Student: Which residue stands out at this site?

Tutor: A leucine in the target's N-terminal loop, where the binder's CDR loops converge. The target is UPF0235 protein D3874_17035 from Alphaproteobacteria, and the binder is a nanobody. All structures and binding effects here are computed from modelled interfaces, not measured.

Student: The target sequence is: MTGLPYSAEAGGKAVRLAVKLTPRASRNALDSIVAGADGRAALVIRLNAPPVDGAANEALIRFVADGLHLPKSAVVIKSGHTSRQKLLVIEGAAPALLQRIEEWLKAALSKSRQGAP

The starting nanobody is: DVQLVESGGGLVQAGGSLRLSCAASGFTGTIYELYWGRQAPGKGREWVSGIFDYINYIAYAKSVKGRFTISRDNAKNTLYLQMNNLKPEDTALYYCARDERGRGLLEYWGQGTQVTVSS

In silico complex, binder last:
């Protein structure tokens, strides 16, 4: 179990990312970290997309891939295709992916050192 | 050896306050993600709040936001959870944990401190 919204998979060839999706936003953004499922944290992602599963899922994949500078094919929704709570798998070497994710979150969330209490 | 010891739990009336502490020892100055979790009887574990040092961010579960405050005293190697306006639903075993920036499932757990909120 981890207190982070992301963790390396066994074997070191992927990273899991727990996401809570907020569609119908005015723009795409990393918003915050909140409680997720199974004692894990989740990353809230806001999307300028309609709340239909196909459009929201495609927008999510594109947003994450662009933010991490990866091809869209590296980002897969593992579960939660019809839910706002989604689990993504990001394919690639886990040490490099973890660093990319942390740099991305730091840049996007650094405006507030205390988050959204 | 890294060791986490929680304290400050007890019995309190609804609307009351408690301050939990998590004393950490054996740290070697590495950046760590620290968080509070809780487990009520017959329920799964719930993430409560975390300090994400690497990204300089603090986060809370929606159910406790505005009532609980996480903080850290680096000189004392101590993590705190100030809990205000406590509700019976906050009754749980509270534990602190350390995560090594998502490098697997290795983490250190305290034994927990019981918080019981009577109505």
């Amino acid at each position: 179990m981890t207190g982070l919204p992301y963790s390396a998979e066994a074997g070191g060839k992927a990273v899991r990312l727990a996401v809570k999706l907020t569609p119908r936003a005015s723009r795409n953004a990393l918003d915050s970290i909140v409680a997720g499922a199974d004692g894990r944290a989740a990353l809230v992602i806001r999307l300028n997309a309609p709340p239909v599963d196909g459009a929201a899922n495609e927008a999510l994949i594109r947003f994450v891939a662009d933010g991490l500078h990866l091809p869209k094919s590296a980002v897969v929704i593992k579960s939660g295709h019809t839910s706002r709570q989604k689990l993504l798998v990001i394919e690639g070497a886990a040490p490099a992916l973890l660093q990319r994710i942390e740099e991305w979150l730091k840049a996007a969330l650094s405006k507030s050192r205390q988050g959204a209490p | 050896d890294v060791q986490l010891v929680e304290s400050g739990g007890g019995l309190v009336q609804a609307g009351g306050s408690l301050r939990l502490s998590c004393a950490a020892s054996g740290f070697t100055g590495t950046i760590y993600e620290l968080y509070w979790g809780r487990q009520a009887p017959g329920k799964g574990r719930e993430w409560v709040s975390g300090i994400f040092d690497y990204i300089n961010y603090i986060a809370y579960a929606k159910s406790v936001k505005g009532r609980f405050t996480i903080s850290r005293d680096n000189a004392k190697n101590t993590l705190y959870l100030q809990m205000n306006n406590l509700k019976p639903e906050d009754t749980a075993l509270y534990y602190c944990a350390r995560d090594e920036r998502g490098r697997g499932l290795l983490e250190y757990w305290g034994q927990g401190t019981q918080v019981t909120v009577s109505s």

Numbering runs sequentially along each chain, with no antibody scheme. Each step mutates the best design so far, the parent. What does I58L in CDR2 do?

Tutor: It is predicted to diminish binding, so the parent stays. Binder I58 has no stable contact with the target, and the variant cannot be placed reliably, so contacts do not explain the loss.

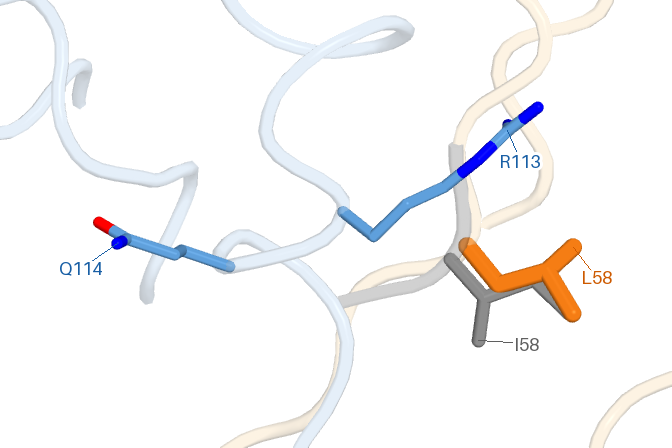
I58L near target R113 and Q114, with the old side chain gray, the new one orange and target residues blue. Throughout, dashed lines are the polar contacts of just the one model drawn; a bond that most other predictions lack is treated as absent in the text.

Student: And next door, A59M?

Tutor: That is a large predicted loss. Binder A59 rests against I33 on a target strand. The variant has no dependable pose, but methionine may be too long for that space.

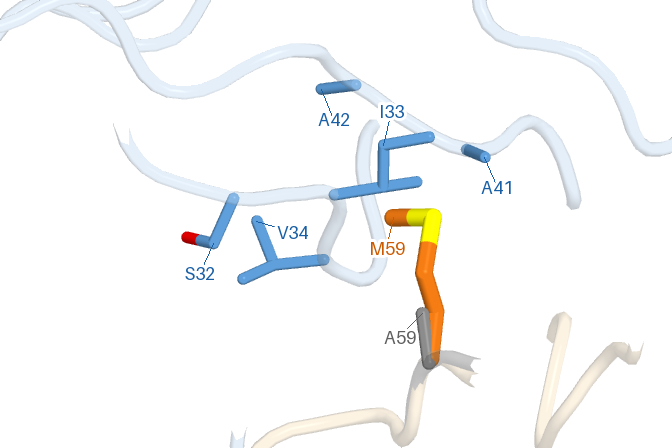
A59M laid onto the parent's pose, beside target I33, V34 and A41.

Student: What about I55E, also in CDR2?

Tutor: Predicted binding is sharply reduced. Binder I55 lies against E102, L105 and K106 of the target helix. The variant's placement is uncertain, but a carboxylate would plausibly sacrifice nonpolar packing and repel target E102.

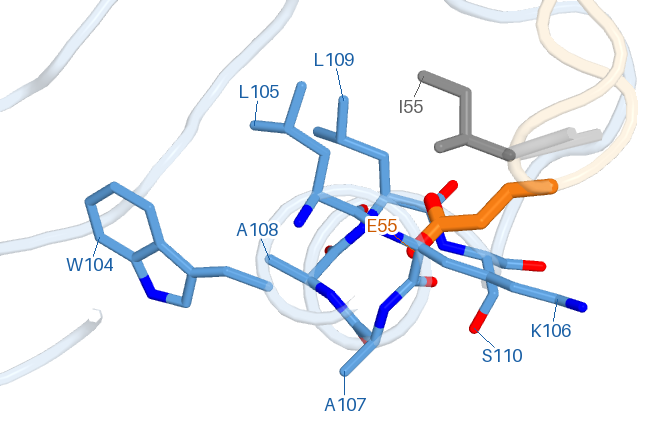
I55E laid onto the parent's pose, near target L105, K106 and L109.

Student: How does its neighbour fare with Y54H?

Tutor: It comes out far behind in the prediction. Binder Y54 leans on target E102. The smaller, more polar histidine may cover the helix poorly, though there is no trustworthy pose to confirm that.

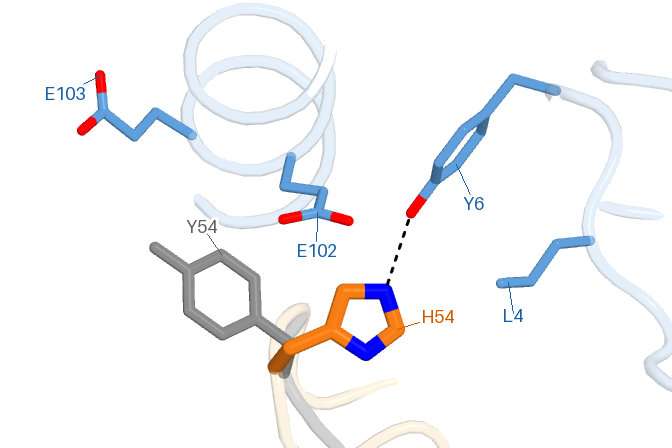
Y54H with target L4, Y6, E102 and E103.

Student: Moving to CDR1, what does E33L do?

Tutor: It is predicted to boost binding greatly, and becomes the parent. Binder E33 holds a charge against the nonpolar target L4. Leucine touches both target G3 and L4, probably a better match that avoids stripping water from a carboxylate. Elsewhere, binder F52 gains target P5, and binder I55 trades target E102 for L109.

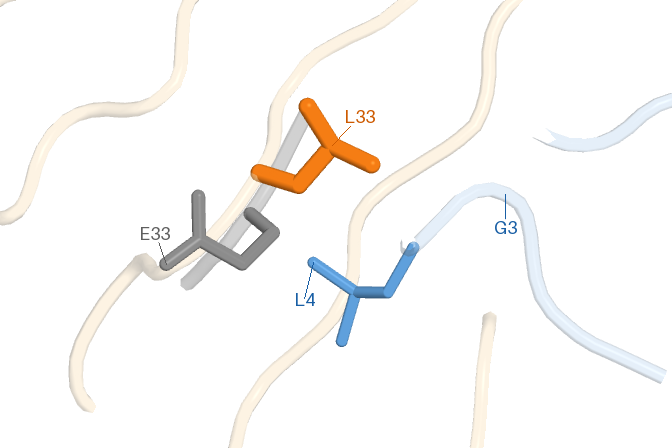
E33L with target G3 and L4.

Student: Suppose the step is L33H+L105W, in CDR1 and CDR3?

Tutor: Predicted binding is reduced, and neither mutation is kept. Binder H33 retains target L4 and hydrogen-bonds to target Y6, but loses G3. Binder W105 settles against target A8, which the leucine only grazes. A polar ring beside target L4 may be the cost, but the two effects cannot be separated.

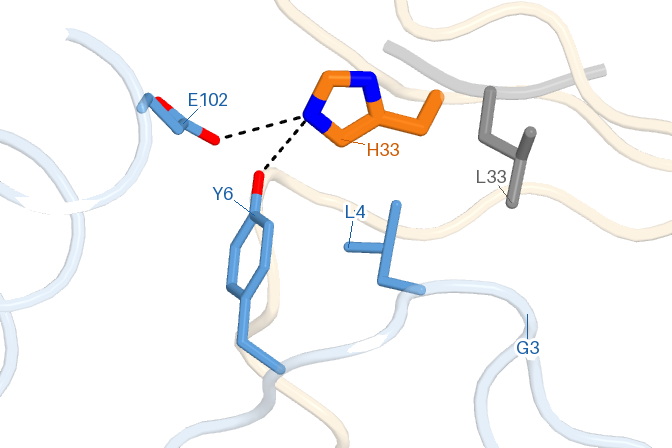
L33H with target G3, L4, Y6 and E102.

Student: What about Y32L in CDR1?

Tutor: A predicted gain, and it is carried forward. Binder Y32 lies against target E102, whereas leucine contacts target L4. Together with binder L33 and F52, it probably encloses that side chain in a more complete hydrophobic cluster.

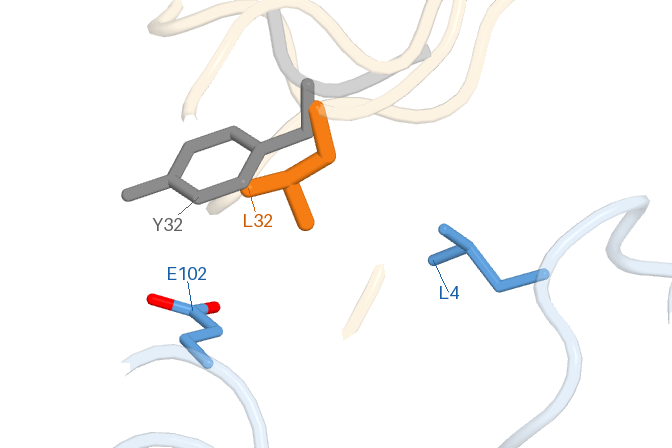
Y32L with target L4 and E102.

Student: And L33A on this parent?

Tutor: It is predicted to diminish binding severely. Alanine still touches target L4 but no longer G3, and binder F52 loses target P5. Being nonpolar seems insufficient here without leucine's reach.

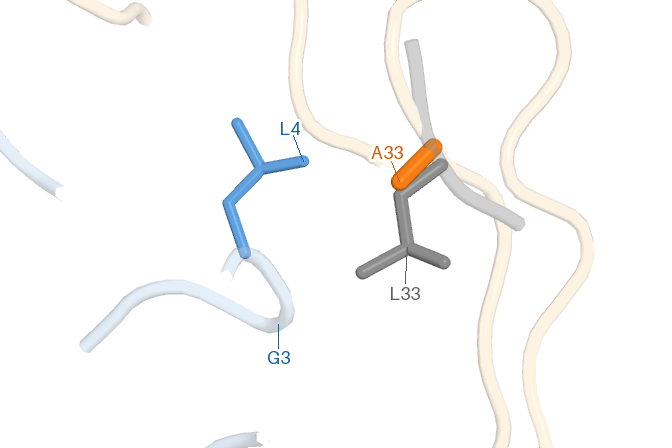
L33A with target G3 and L4.

Student: Back in CDR2, how does A59Y do?

Tutor: It falls far behind in the prediction. Tyrosine touches target I33 as alanine does, but binder framework residue W47 loses its hydrogen bond to the target G3 backbone and its contact with A35. Taken with methionine, this suggests that bulk here crowds the neighbouring interface.

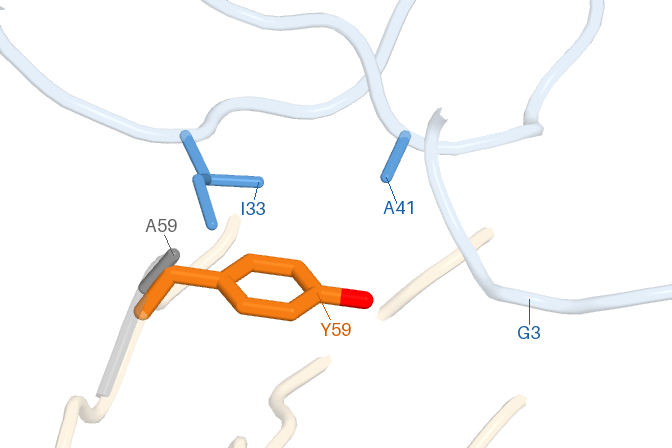
A59Y with target G3, I33 and A41.

Student: What happens with D99S in CDR3?

Tutor: Predicted binding is essentially unchanged, so the parent stays. Binder D99 hydrogen-bonds to target T2 and the G3 backbone, while serine keeps only the packing against L4. Binder E107 picks up a hydrogen bond to target T2, which may compensate.

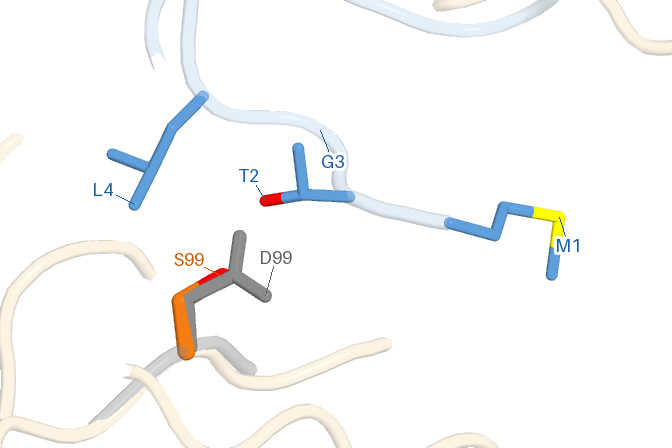
D99S with target M1, T2, G3 and L4.

Student: And E107P, further along that loop?

Tutor: It comes out about level in the prediction and is not kept. Binder E107 hydrogen-bonds to the backbone of target M1 and T2. Proline gives up those bonds but still lies against both residues, so the bonds apparently add little net benefit.

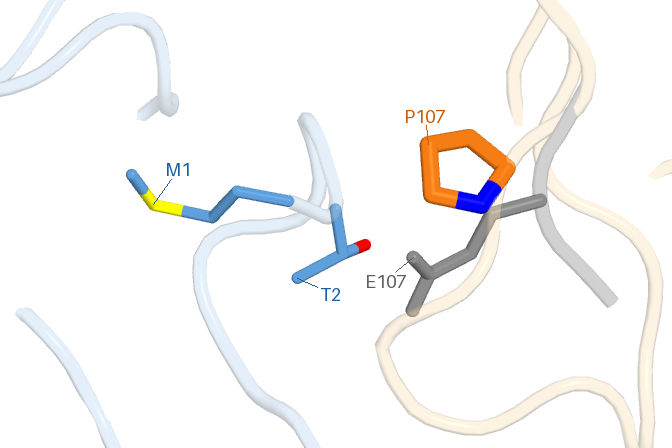
E107P with target M1 and T2.

Student: What does D99R do?

Tutor: It brings a predicted loss. Arginine still hydrogen-bonds to target T2 and touches L4, but lacks the bond to the G3 backbone, and binder L32 and L105 both lose target L4. Since serine also lacks that bond, the likelier problem is a long, charged side chain disturbing the cluster.

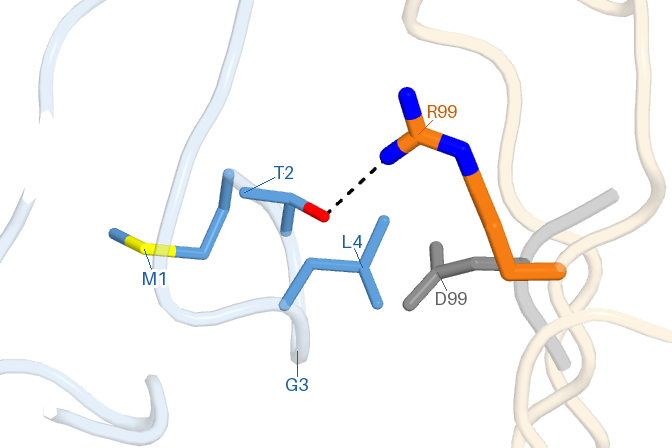
D99R with target M1, T2, G3 and L4.

Student: How about F52S+Y54T in CDR2?

Tutor: Predicted binding is greatly reduced. In the parent, binder F52 covers target L4, P5 and I33, while binder Y54 touches target E102 and hydrogen-bonds to Y6. Small polar side chains probably cannot replace those rings, but the variant has no reliable pose, and neither mutation can be blamed alone.

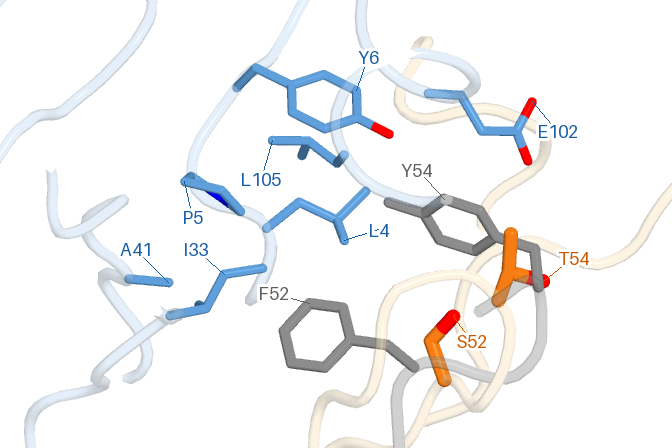
F52S+Y54T with target L4, P5, Y6, I33 and E102.

Student: And Y54F+L105Y, in CDR2 and CDR3?

Tutor: The pair comes out ahead in the prediction, and both join the parent. Binder F54 loses the hydrogen bond to target Y6, but extends along the target helix from E102 to L105 and K106. At binder position 105, leucine touches target L4 and S7, whereas tyrosine lies against target L4, Y6 and L98 and hydrogen-bonds to Y6 and E102. A ring with a hydroxyl seems suited to that partly polar patch, though either mutation could supply the gain.

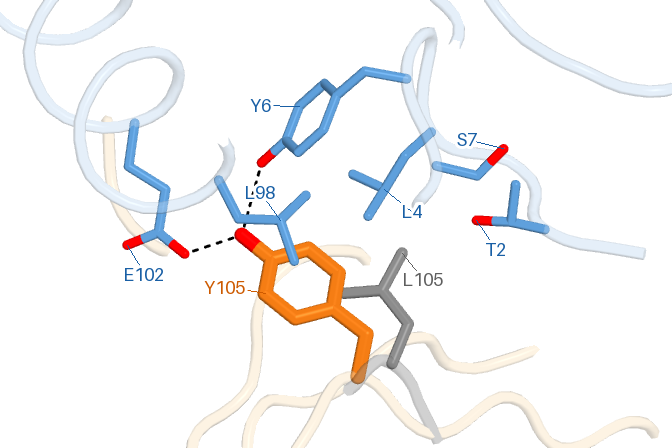
Binder L105Y with target L4, Y6, S7, L98 and E102.

Student: What does F54I do from there?

Tutor: It is predicted to diminish binding. Isoleucine keeps target E102 but loses target L105 and K106, and binder Y105 lets go of target Y6. A broad six-membered ring appears to span this helix better than a branched chain or histidine.

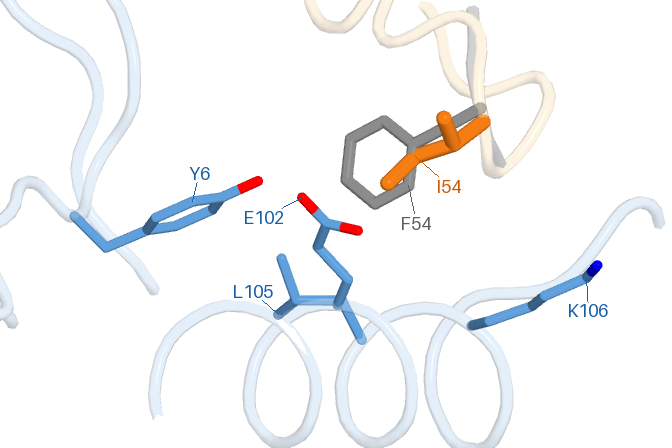
F54I with target Y6, E102, L105 and K106.

Student: What about L33Y in CDR1?

Tutor: A large predicted loss. Tyrosine keeps leucine's contacts with target G3 and L4 and adds a hydrogen bond to the G3 backbone. However, binder W47 loses its own bond to that backbone, and binder L32 loses target L4. The ring may be too large for its neighbours.

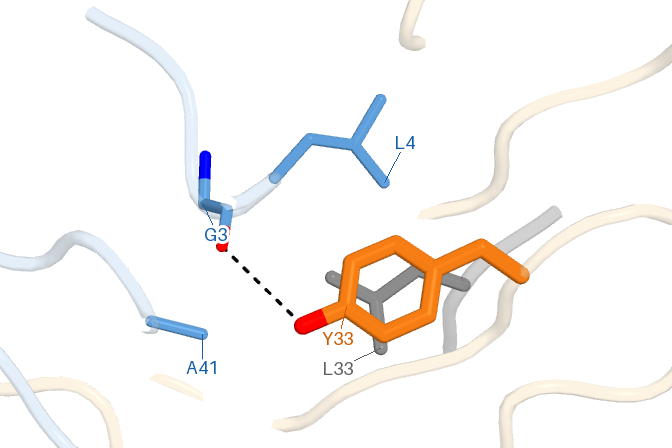
L33Y with target G3, L4 and A41.

Student: How does Y57H+Y105R, in CDR2 and CDR3, compare?

Tutor: It comes out behind in the prediction. Binder Y57 touches target S32, I33 and L109 and hydrogen-bonds to the I33 backbone, while histidine keeps only the I33 packing. Binder R105 makes no lasting contact, giving up the tyrosine's network around target Y6 and E102. Both mutations may contribute.

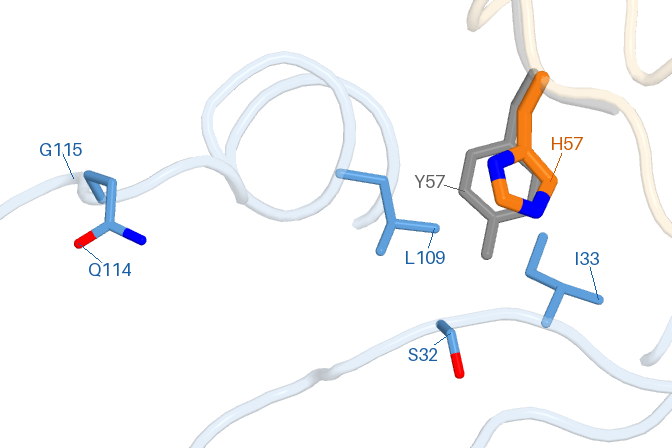
Y57H with target S32, I33 and L109.

Student: And L32Y+Y57N, in CDR1 and CDR2?

Tutor: Predicted binding is strongly reduced. Tyrosine at binder position 32 leaves target L4 to touch and hydrogen-bond with E102, and binder N57 only brushes target I33. The nanobody shifts, and binder Y35 loses target G3. This reverses an earlier predicted gain and removes a bridge between strand and helix, but each mutation's share is unknown.

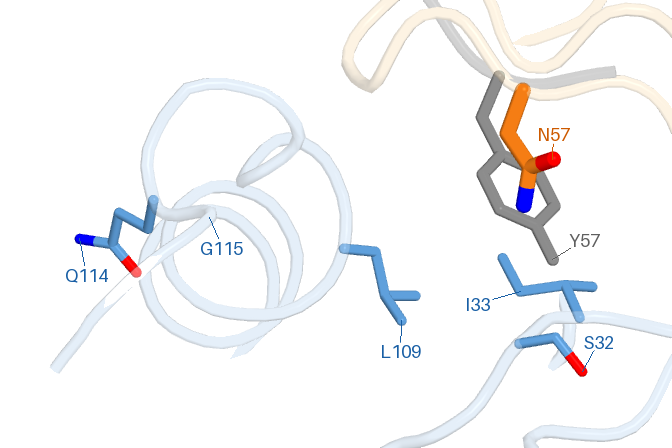
Y57N with target S32, I33 and L109.

Student: Which design ranks highest overall?

Tutor: The one carrying Y32L+E33L+Y54F+L105Y. It comes out far ahead of the start in the prediction, with a confidently modelled interface.

Its sequence is: DVQLVESGGGLVQAGGSLRLSCAASGFTGTILLLYWGRQAPGKGREWVSGIFDFINYIAYAKSVKGRFTISRDNAKNTLYLQMNNLKPEDTALYYCARDERGRGYLEYWGQGTQVTVSS

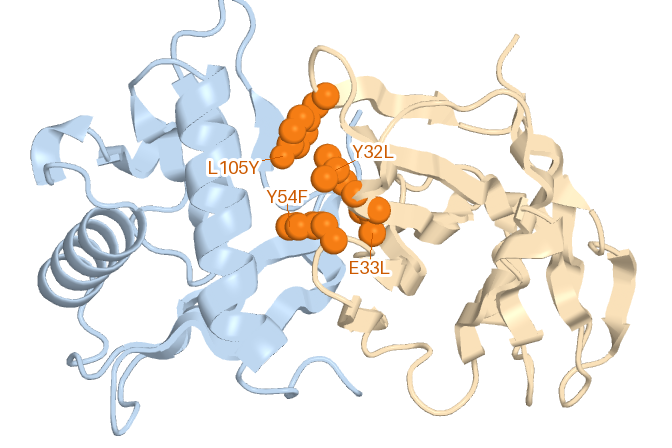
The final complex, with the target pale blue, the binder pale orange and the side chains of Y32L+E33L+Y54F+L105Y as orange spheres.

Student: So what does this target want from a binder?

Tutor: The predictions favor a fitted hydrophobic cluster around target L4, with leucines at binder positions 32 and 33 alongside F52. Along the target helix, they favor a phenyl ring at binder position 54 and nonpolar I55. Binder Y57 links that helix to the strand at target I33, and binder Y105 reaches target Y6 and E102, although the evidence for F52 and both tyrosines comes from paired mutations. In the model, binder Y35, R45, W47 and W109 hold the target's N-terminal loop, and binder R101 forms a salt bridge with target E102, but these positions are untested.

The predictions tolerate serine at binder position 99 and proline at 107. They disfavor a charged, tiny or bulky residue at 33, an acid at 55, leucine at 58, large side chains at 59 and arginine at 99. Across these steps, well-fitted packing appears to count for more than an added hydrogen bond.